# Changes to a minibinder against a nitrite reductase small subunit

The target is the small subunit of nitrite reductase (NAD(P)H) from Glutamicibacter.

Target sequence: MSPFHHDSMVAEPVSEIPANNLDLLCRYSELDPDWGEAIWHPDGQMAIFRTPWNDLHLTTQRCPSTGANVMARGILGDATIDGQRVETIACPLHKEVYRLDTGANLAGTGASLAVYDVRVVGDWLYLGPRR

Starting minibinder sequence: GIDFKKLIKEFLKKNNLKVSEIILKRLVYLVEEMDKDVEKLPDIEFELPFKFKTLSGESHIVTLKQVNGKIMIQ

Structure prediction before any mutation:
Amino acid sequence: MSPFHHDSMVAEPVSEIPANNLDLLCRYSELDPDWGEAIWHPDGQMAIFRTPWNDLHLTTQRCPSTGANVMARGILGDATIDGQRVETIACPLHKEVYRLDTGANLAGTGASLAVYDVRVVGDWLYLGPRR
Amino acid sequence: GIDFKKLIKEFLKKNNLKVSEIILKRLVYLVEEMDKDVEKLPDIEFELPFKFKTLSGESHIVTLKQVNGKIMIQ
């Protein structure tokens, strides 16, 4: 029953992915559009989001201003920055908005949200490098 | 503290929703884990939705809420 925090974690086929890979997040097919899921990782809880446009974003679960592990319950959105549409996540507590590509707080102050690349192998999603 | 298992069971009964024991345990776990973090932050009003599937395969939401310092499940 480890990891206890993965809502959609399922053991993957051995031929593609080692059974003990701690960077395994979940299956893509288990993600709902416009929704985030909390996922356990030994480095701390993660939040993975699938946007309505099928982009994937991976962040820490930890809200930078409060330390609470709630970002998976945040509100997905977008903003126009320098003439480009950027996807965003708002913390559900104080509604601070972070751009999902860099983690920067859109207010221009405060701590940034940690964001990570997602590695894709078939239907399986893995934690990638921090951006 | 708050007995979230009891509150979630009452929500399910009130809404005539049936879930597997695995889903019930997962809901209780997720709500309890988020409550541990947010209960350190009194006076914040919030709603944290949790999605789950019934035995019939329908998707539903149960919400952990804090309003005026009161925690509830709806």
């Amino acid at each position: 029953m480890s990891p206890f925090h993965h809502d959609s974690m399922v053991a993957e086929p051995v031929s593609e992915i080692p059974a003990n890979n701690l960077d395994l997040l979940c299956r893509y097919s288990e993600l709902d559009p416009d929704w985030g899921e909390a996922i356990w990782h030994p480095d701390g809880q993660m939040a993975i989001f699938r946007t309505p446009w099928n982009d994937l974003h991976l962040t820490t679960q930890r809200c930078p201003s409060t330390g609470a592990n709630v970002m998976a319950r945040g509100i997905l959105g977008d903003a126009t920055i320098d003439g480009q549409r950027v996807e965003t996540i708002a913390c559900p507590l104080h509604k601070e908005v972070y751009r999902l590509d860099t983690g920067a707080n859109l207010a221009g102050t405060g701590a940034s949200l940690a964001v990570y690349d997602v590695r894709v192998v078939g239907d399986w999603l893995y934690l990638g490098p921090r951006r | 503290g708050i007995d979230f298992k009891k509150l979630i069971k009452e929500f399910l009964k009130k809404n005539n929703l049936k879930v597997s024991e695995i889903i019930l345990k997962r809901l209780v776990y997720l709500v309890e884990e988020m409550d541990k973090d947010v209960e350190k932050l009194p006076d914040i009003e919030f709603e944290l939705p949790f999605k789950f599937k019934t035995l019939s395969g329908e998707s539903h939401i149960v919400t952990l809420k804090q309003v005026n310092g009161k925690i509830m499940i709806q």

All structures and binding outcomes here are computed predictions, and none has been measured experimentally.

## 1. D37H

Binder D37, in helix 2, becomes histidine. Its original contacts are unknown because the starting design cannot be placed reliably on the target. The change is predicted to diminish binding. Placement stays uncertain, so contacts offer no explanation, and the starting sequence remains the working design.

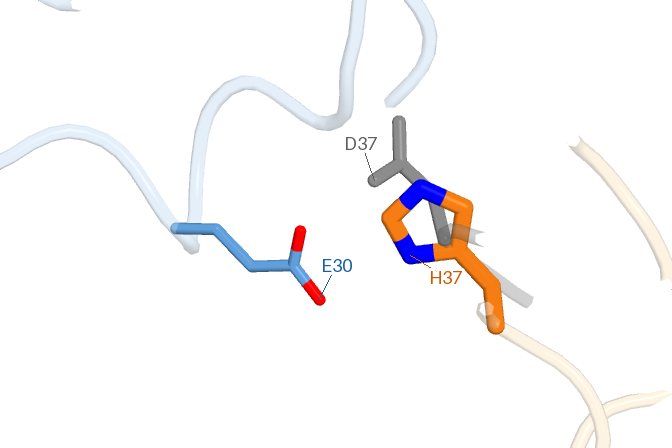
D37H is shown near target E30, with the old binder laid onto the new pose, the old side chain gray, the new one orange and the target's residue blue. The close-ups each come from a single predicted structure, whose polar contacts are dashed; the discussion ignores those that don't recur across predictions.

## 2. Y29M, D37V, L48D and K51L

This design combines Y29M and D37V in helix 2 with L48D and K51L in strand 1, all at positions without established contacts. It is a poorer predicted binder and is dropped. Its pose is also unreliable, and no single change can be blamed.

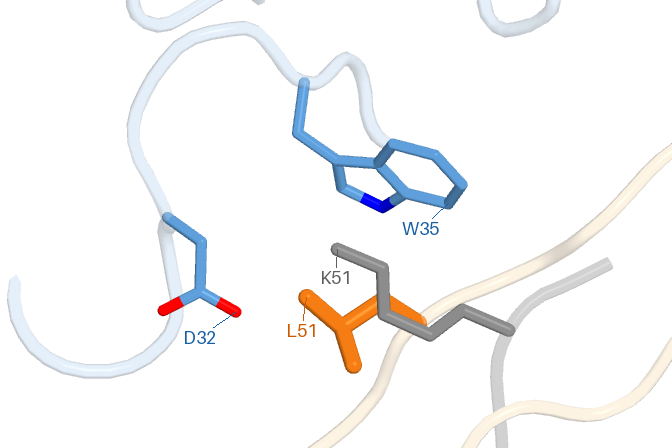
K51L is shown with target D32 and W35.

## 3. L41F

Binder L41, a loop residue whose contacts are unresolved, becomes phenylalanine. The change is computed to be favorable and enters the working design. The binder now adopts a well-defined pose, with F41 against target T66. The larger, flat side chain may help seat the loop by covering the threonine's methyl group.

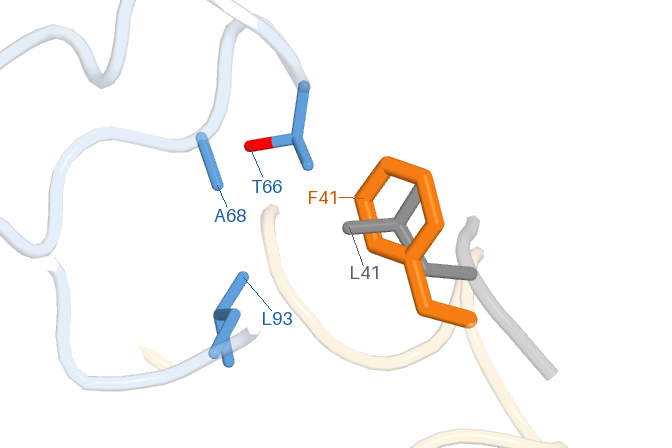
L41F is shown with target T66, A68 and L93.

## 4. M34Y

In helix 2, binder M34 rests against target V70 and is replaced by tyrosine. This is predicted to boost binding greatly, and the change is kept. Y34 retains the V70 contact, reaches target F4 and R73, and forms a hydrogen bond with target Q61. Tyrosine probably suits this mixed surface because it combines a broad ring for packing with a polar tip.

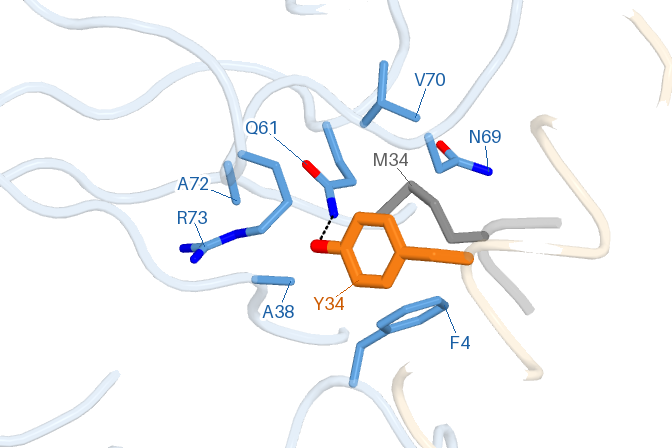
M34Y is shown with target residues including F4, Q61, V70 and R73.

## 5. Y29E

Binder Y29, which lies in helix 2 against target P3, becomes glutamate. The result is a much poorer predicted binder, so Y29 stays. The binder takes a different pose, in which E29 touches and hydrogen-bonds to target W40. Aromatic rings pair well with proline, and losing that pairing may unsettle the earlier arrangement.

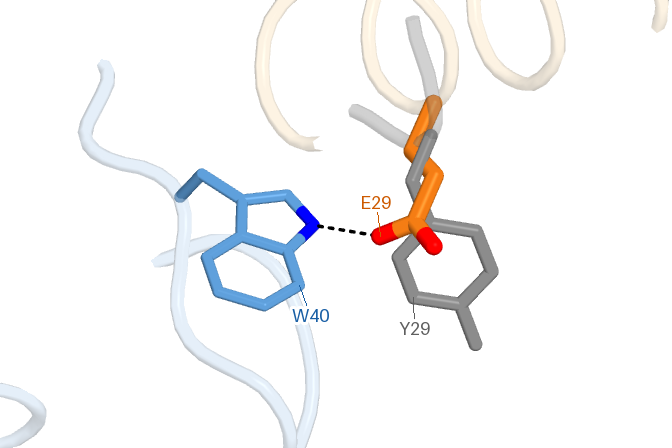
Y29E is shown with target W40, with the old binder laid onto the new pose.

## 6. Y29D, E33Y, F41W and L48D

These changes span helix 2, a loop and strand 1. In the working design, Y29 meets target P3, E33 grazes target F4, F41 covers target T66, and L48 sits against target R73 and P92. The combination is computed to be highly unfavorable and is discarded. No dependable pose remains. Putting short, charged aspartates at packing positions is a plausible cause, although the new aromatic residues could also contribute.

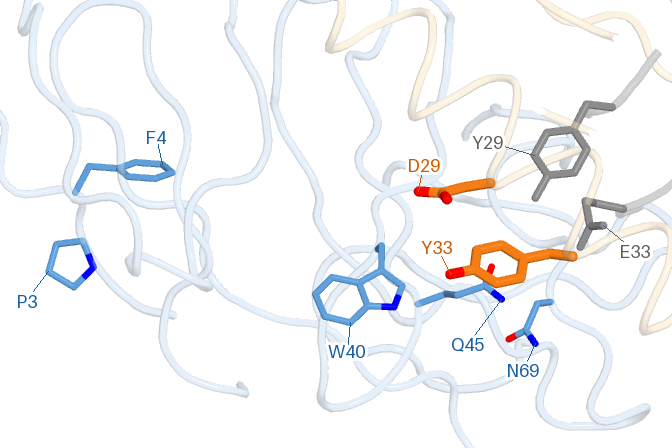
E33Y and Y29D are shown with target P3, F4, W40, Q45 and N69.

## 7. L30I, I44A, F46K and F50E

Before these changes, binder L30 in helix 2 touches target F4, and loop residue I44 touches target L93 and H94. In strand 1, binder F46 and F50 lie against target L93 and R73, respectively. The set is predicted to diminish binding sharply and is not retained.

The pose shifts: I30 only brushes target N69 and V70, A44 has no lasting contact, K46 still meets target L93, and E50 forms a salt bridge with target R73. Binder Y29 gains hydrogen bonds to target Q45 and N69, but Y34 loses target Q61, V70 and R73. The new polar contacts apparently cannot offset the lost packing and the displacement of Y34.

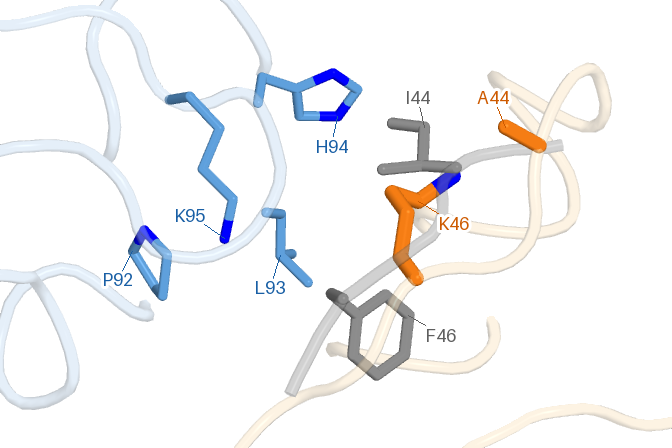
F46K and I44A are shown with target P92, L93, H94 and K95.

## 8. F50M

Binder F50, the strand 1 residue lying against target R73, changes alone to methionine. This design is a far poorer predicted binder, and F50 is retained. M50 makes no persistent target contact. Although binder V38 now reaches target L93, Y34 loses its hydrogen bond to target Q61. A rigid ring against the arginine may hold the binder in place better than a flexible hydrophobic chain does.

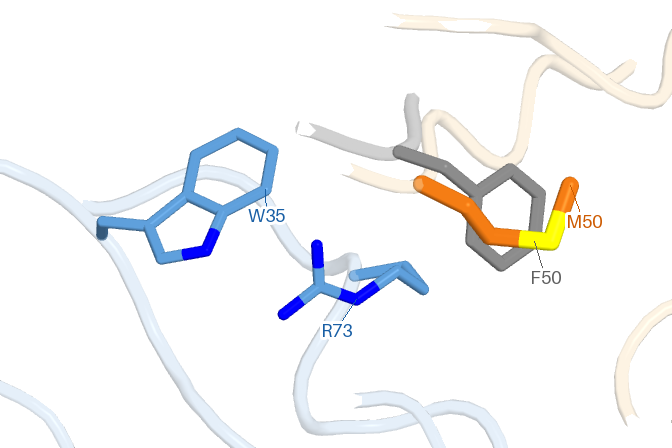
F50M is shown with target W35 and R73.

## 9. Y34D, D37A, K51E and F52K

In helix 2, binder Y34 contacts target F4, Q61, V70 and R73, while D37 touches target A68 and N69 and hydrogen-bonds to the N69 backbone. In strand 1, K51 forms a salt bridge with target D32 and leans on target W35, whereas F52 has no stable partner. Changing all four is computed to be strongly unfavorable, and the working design stands. The variant cannot be placed with confidence. Loss of the tyrosine ring and repulsion between binder E51 and target D32 are likely contributors, though neither is isolated here.

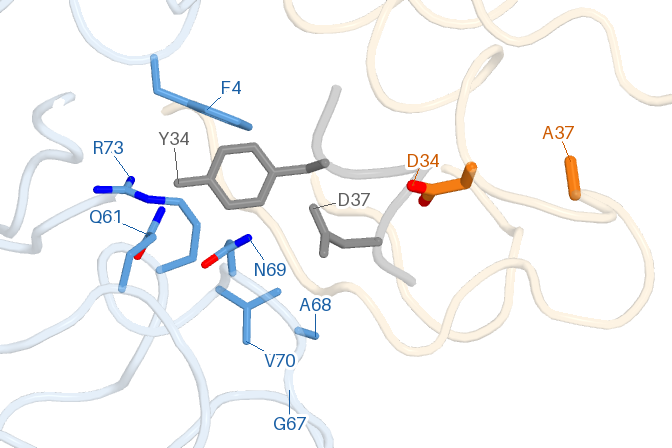
Y34D and D37A are shown with target residues including Q61, N69, V70 and R73, with the variant laid onto the earlier design's pose.

## 10. D37E

Binder D37, which touches target A68 and N69 and bonds to the N69 backbone, is lengthened to glutamate. The change is predicted to boost binding and is carried forward. E37 gives up A68 but keeps the backbone hydrogen bond and also bonds to the N69 side chain. The extra methylene probably gives the carboxylate the reach to engage this target loop more fully.

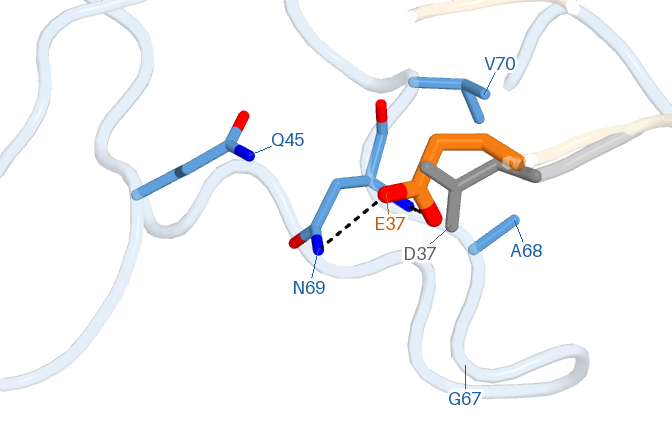
D37E is shown with target Q45, G67, A68, N69 and V70.

## 11. Y29F, L30E, D35Y and K70E

Three changes fall in helix 2, and K70E falls in strand 3. In the current working design, none of the original residues, including Y29 and L30, touches the target consistently. The combination is a better predicted binder, and all four changes are adopted.

F29 and E30 both meet target P3, and E30 forms a salt bridge with target R73 despite lying near the like charge of target E37. Binder Y35 and E70 make no regular target contact. The new contacts point toward positions 29 and 30, but the gain cannot be assigned to any one change.

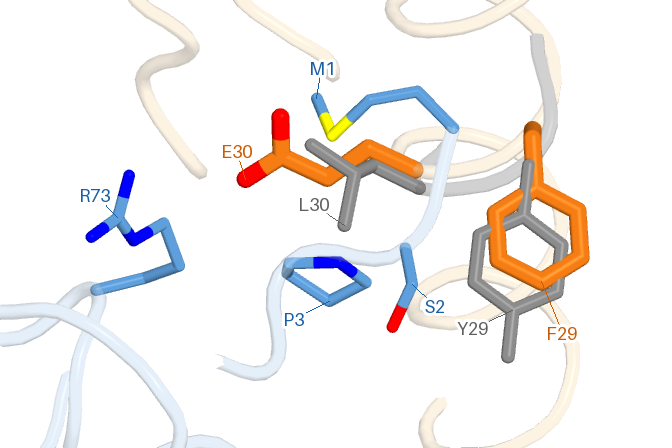
L30E and Y29F are shown with target M1, S2, P3 and R73.

## 12. L7K

Binder L7, in helix 1 and without a sustained target contact, becomes lysine. Predicted binding is essentially unchanged, and L7 stays. K7 also finds no partner, which suggests that this position contributes little to the interface.

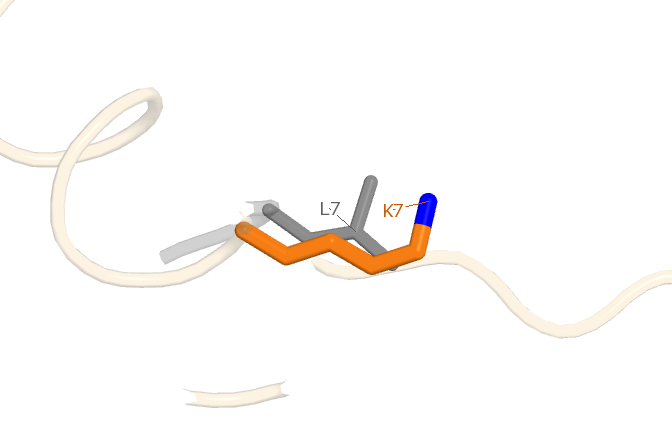
L7K is shown with no target residue close enough to draw.

## 13. E37M

Methionine replaces binder E37, the helix 2 residue that hydrogen-bonds to the backbone and side chain of target N69. The change is computed to be unfavorable and is set aside. M37 still touches N69, but the hydrogen bonds are gone. Length alone therefore seems insufficient without a suitable polar end group.

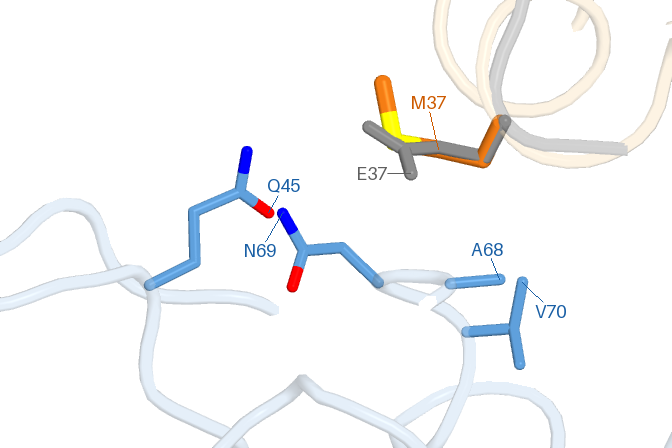
E37M is shown with target Q45, A68, N69 and V70.

## 14. Y34Q

Binder Y34, which bonds to target Q61 and rests on target V70 and R73, becomes glutamine. This is predicted to diminish binding, so the tyrosine remains. Q34 keeps R73 and hydrogen-bonds to the target N69 backbone, but loses Q61 and V70. The salt bridge from binder E30 to target R73 also disappears, suggesting that the ring helps position the arginine.

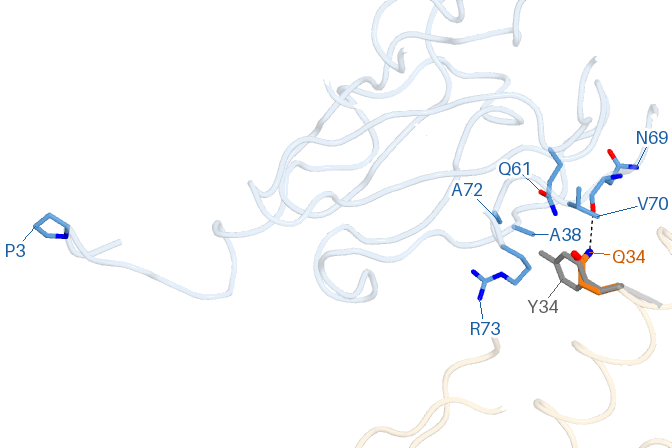
Y34Q is shown with target residues including Q61, N69, V70 and R73.

## 15. K25W

Binder K25, in helix 2, has no lasting target contact and is changed to tryptophan. The change is computed to be about neutral and is not kept. W25 does not engage the target either, so its large ring probably has nothing within reach to cover.

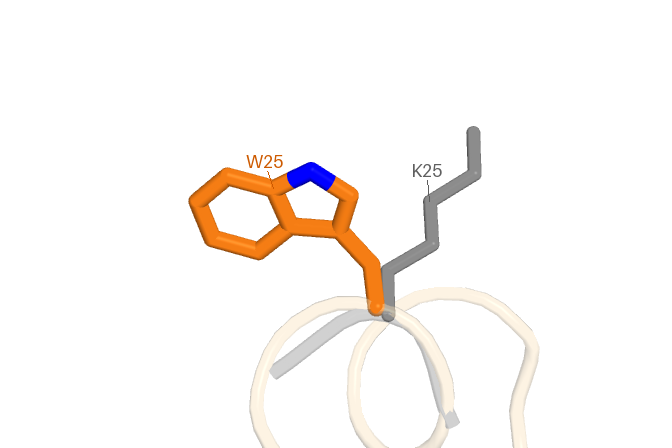
K25W is shown with no target residue near enough to include.

## 16. R26M

Binder R26, which extends from helix 2 to target M1, becomes methionine. Predicted binding is about the same, and the working design keeps R26. M26 touches target S2 as well as M1. Chain ends are often mobile, which may limit the value of extra contact there.

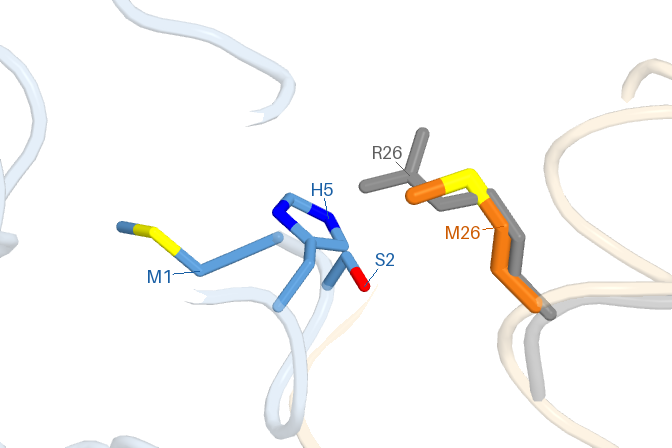
R26M is shown with target M1, S2 and H5.

## 17. K25R, E37N, F41S and K51A

In helix 2, binder K25 has no stable partner and E37 bonds to target N69. Loop residue F41 covers target T66, and K51 in strand 1 engages target D32 and W35. Together, the changes are predicted to diminish binding severely, and none is kept. The pose becomes uncertain, possibly because several separate attachment points are weakened at once.

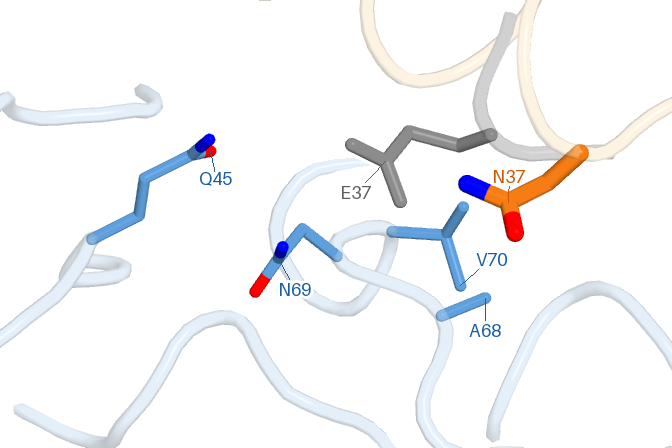
E37N is shown with target Q45, A68, N69 and V70.

## The resulting design and what the target favors

Design 11 is the best overall and a far better predicted binder than the start. It carries Y29F, L30E, M34Y, D35Y, D37E, L41F and K70E, and its interface is modelled with confidence.

Final sequence: GIDFKKLIKEFLKKNNLKVSEIILKRLVFEVEEYYKEVEKFPDIEFELPFKFKTLSGESHIVTLKQVNGEIMIQ

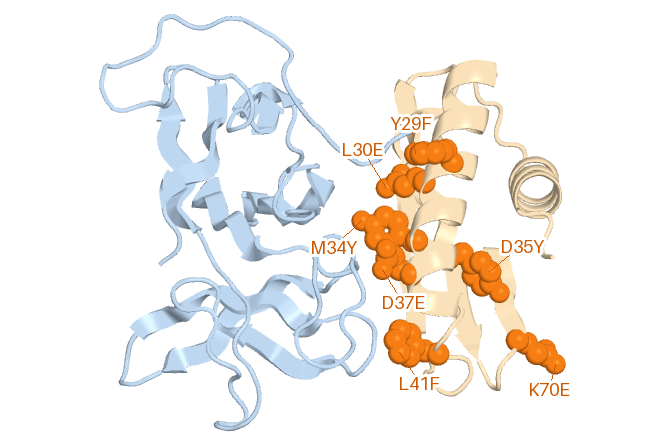
The whole final complex is shown with the target pale blue, the binder pale orange and side chains that differ from the start as orange spheres.

The predictions favor a binder that surrounds target R73 and grips the nearby loops. Single changes support tyrosine at binder position 34 for target Q61, V70 and R73, phenylalanine at 50 for R73, phenylalanine at 41 for T66, and glutamate at 37 for hydrogen bonds to N69. At position 29, near target P3, an aromatic ring is favored over an acid.

Evidence from combined changes is less certain. It is consistent with glutamate at binder position 30 for target R73, hydrophobic side chains at 44, 46 and 48 along target P92 to H94, and lysine at 51 for target D32 and W35. Binder E45 and P49 add backbone hydrogen bonds with target K95 and R73, respectively, but neither position is tested.

The predictions disfavor removing the rings at 34 and 50 or making position 37 nonpolar, and they tentatively argue against acids at 48 and 51. The changes tried at the peripheral positions 7, 25 and 26 offer no predicted gain.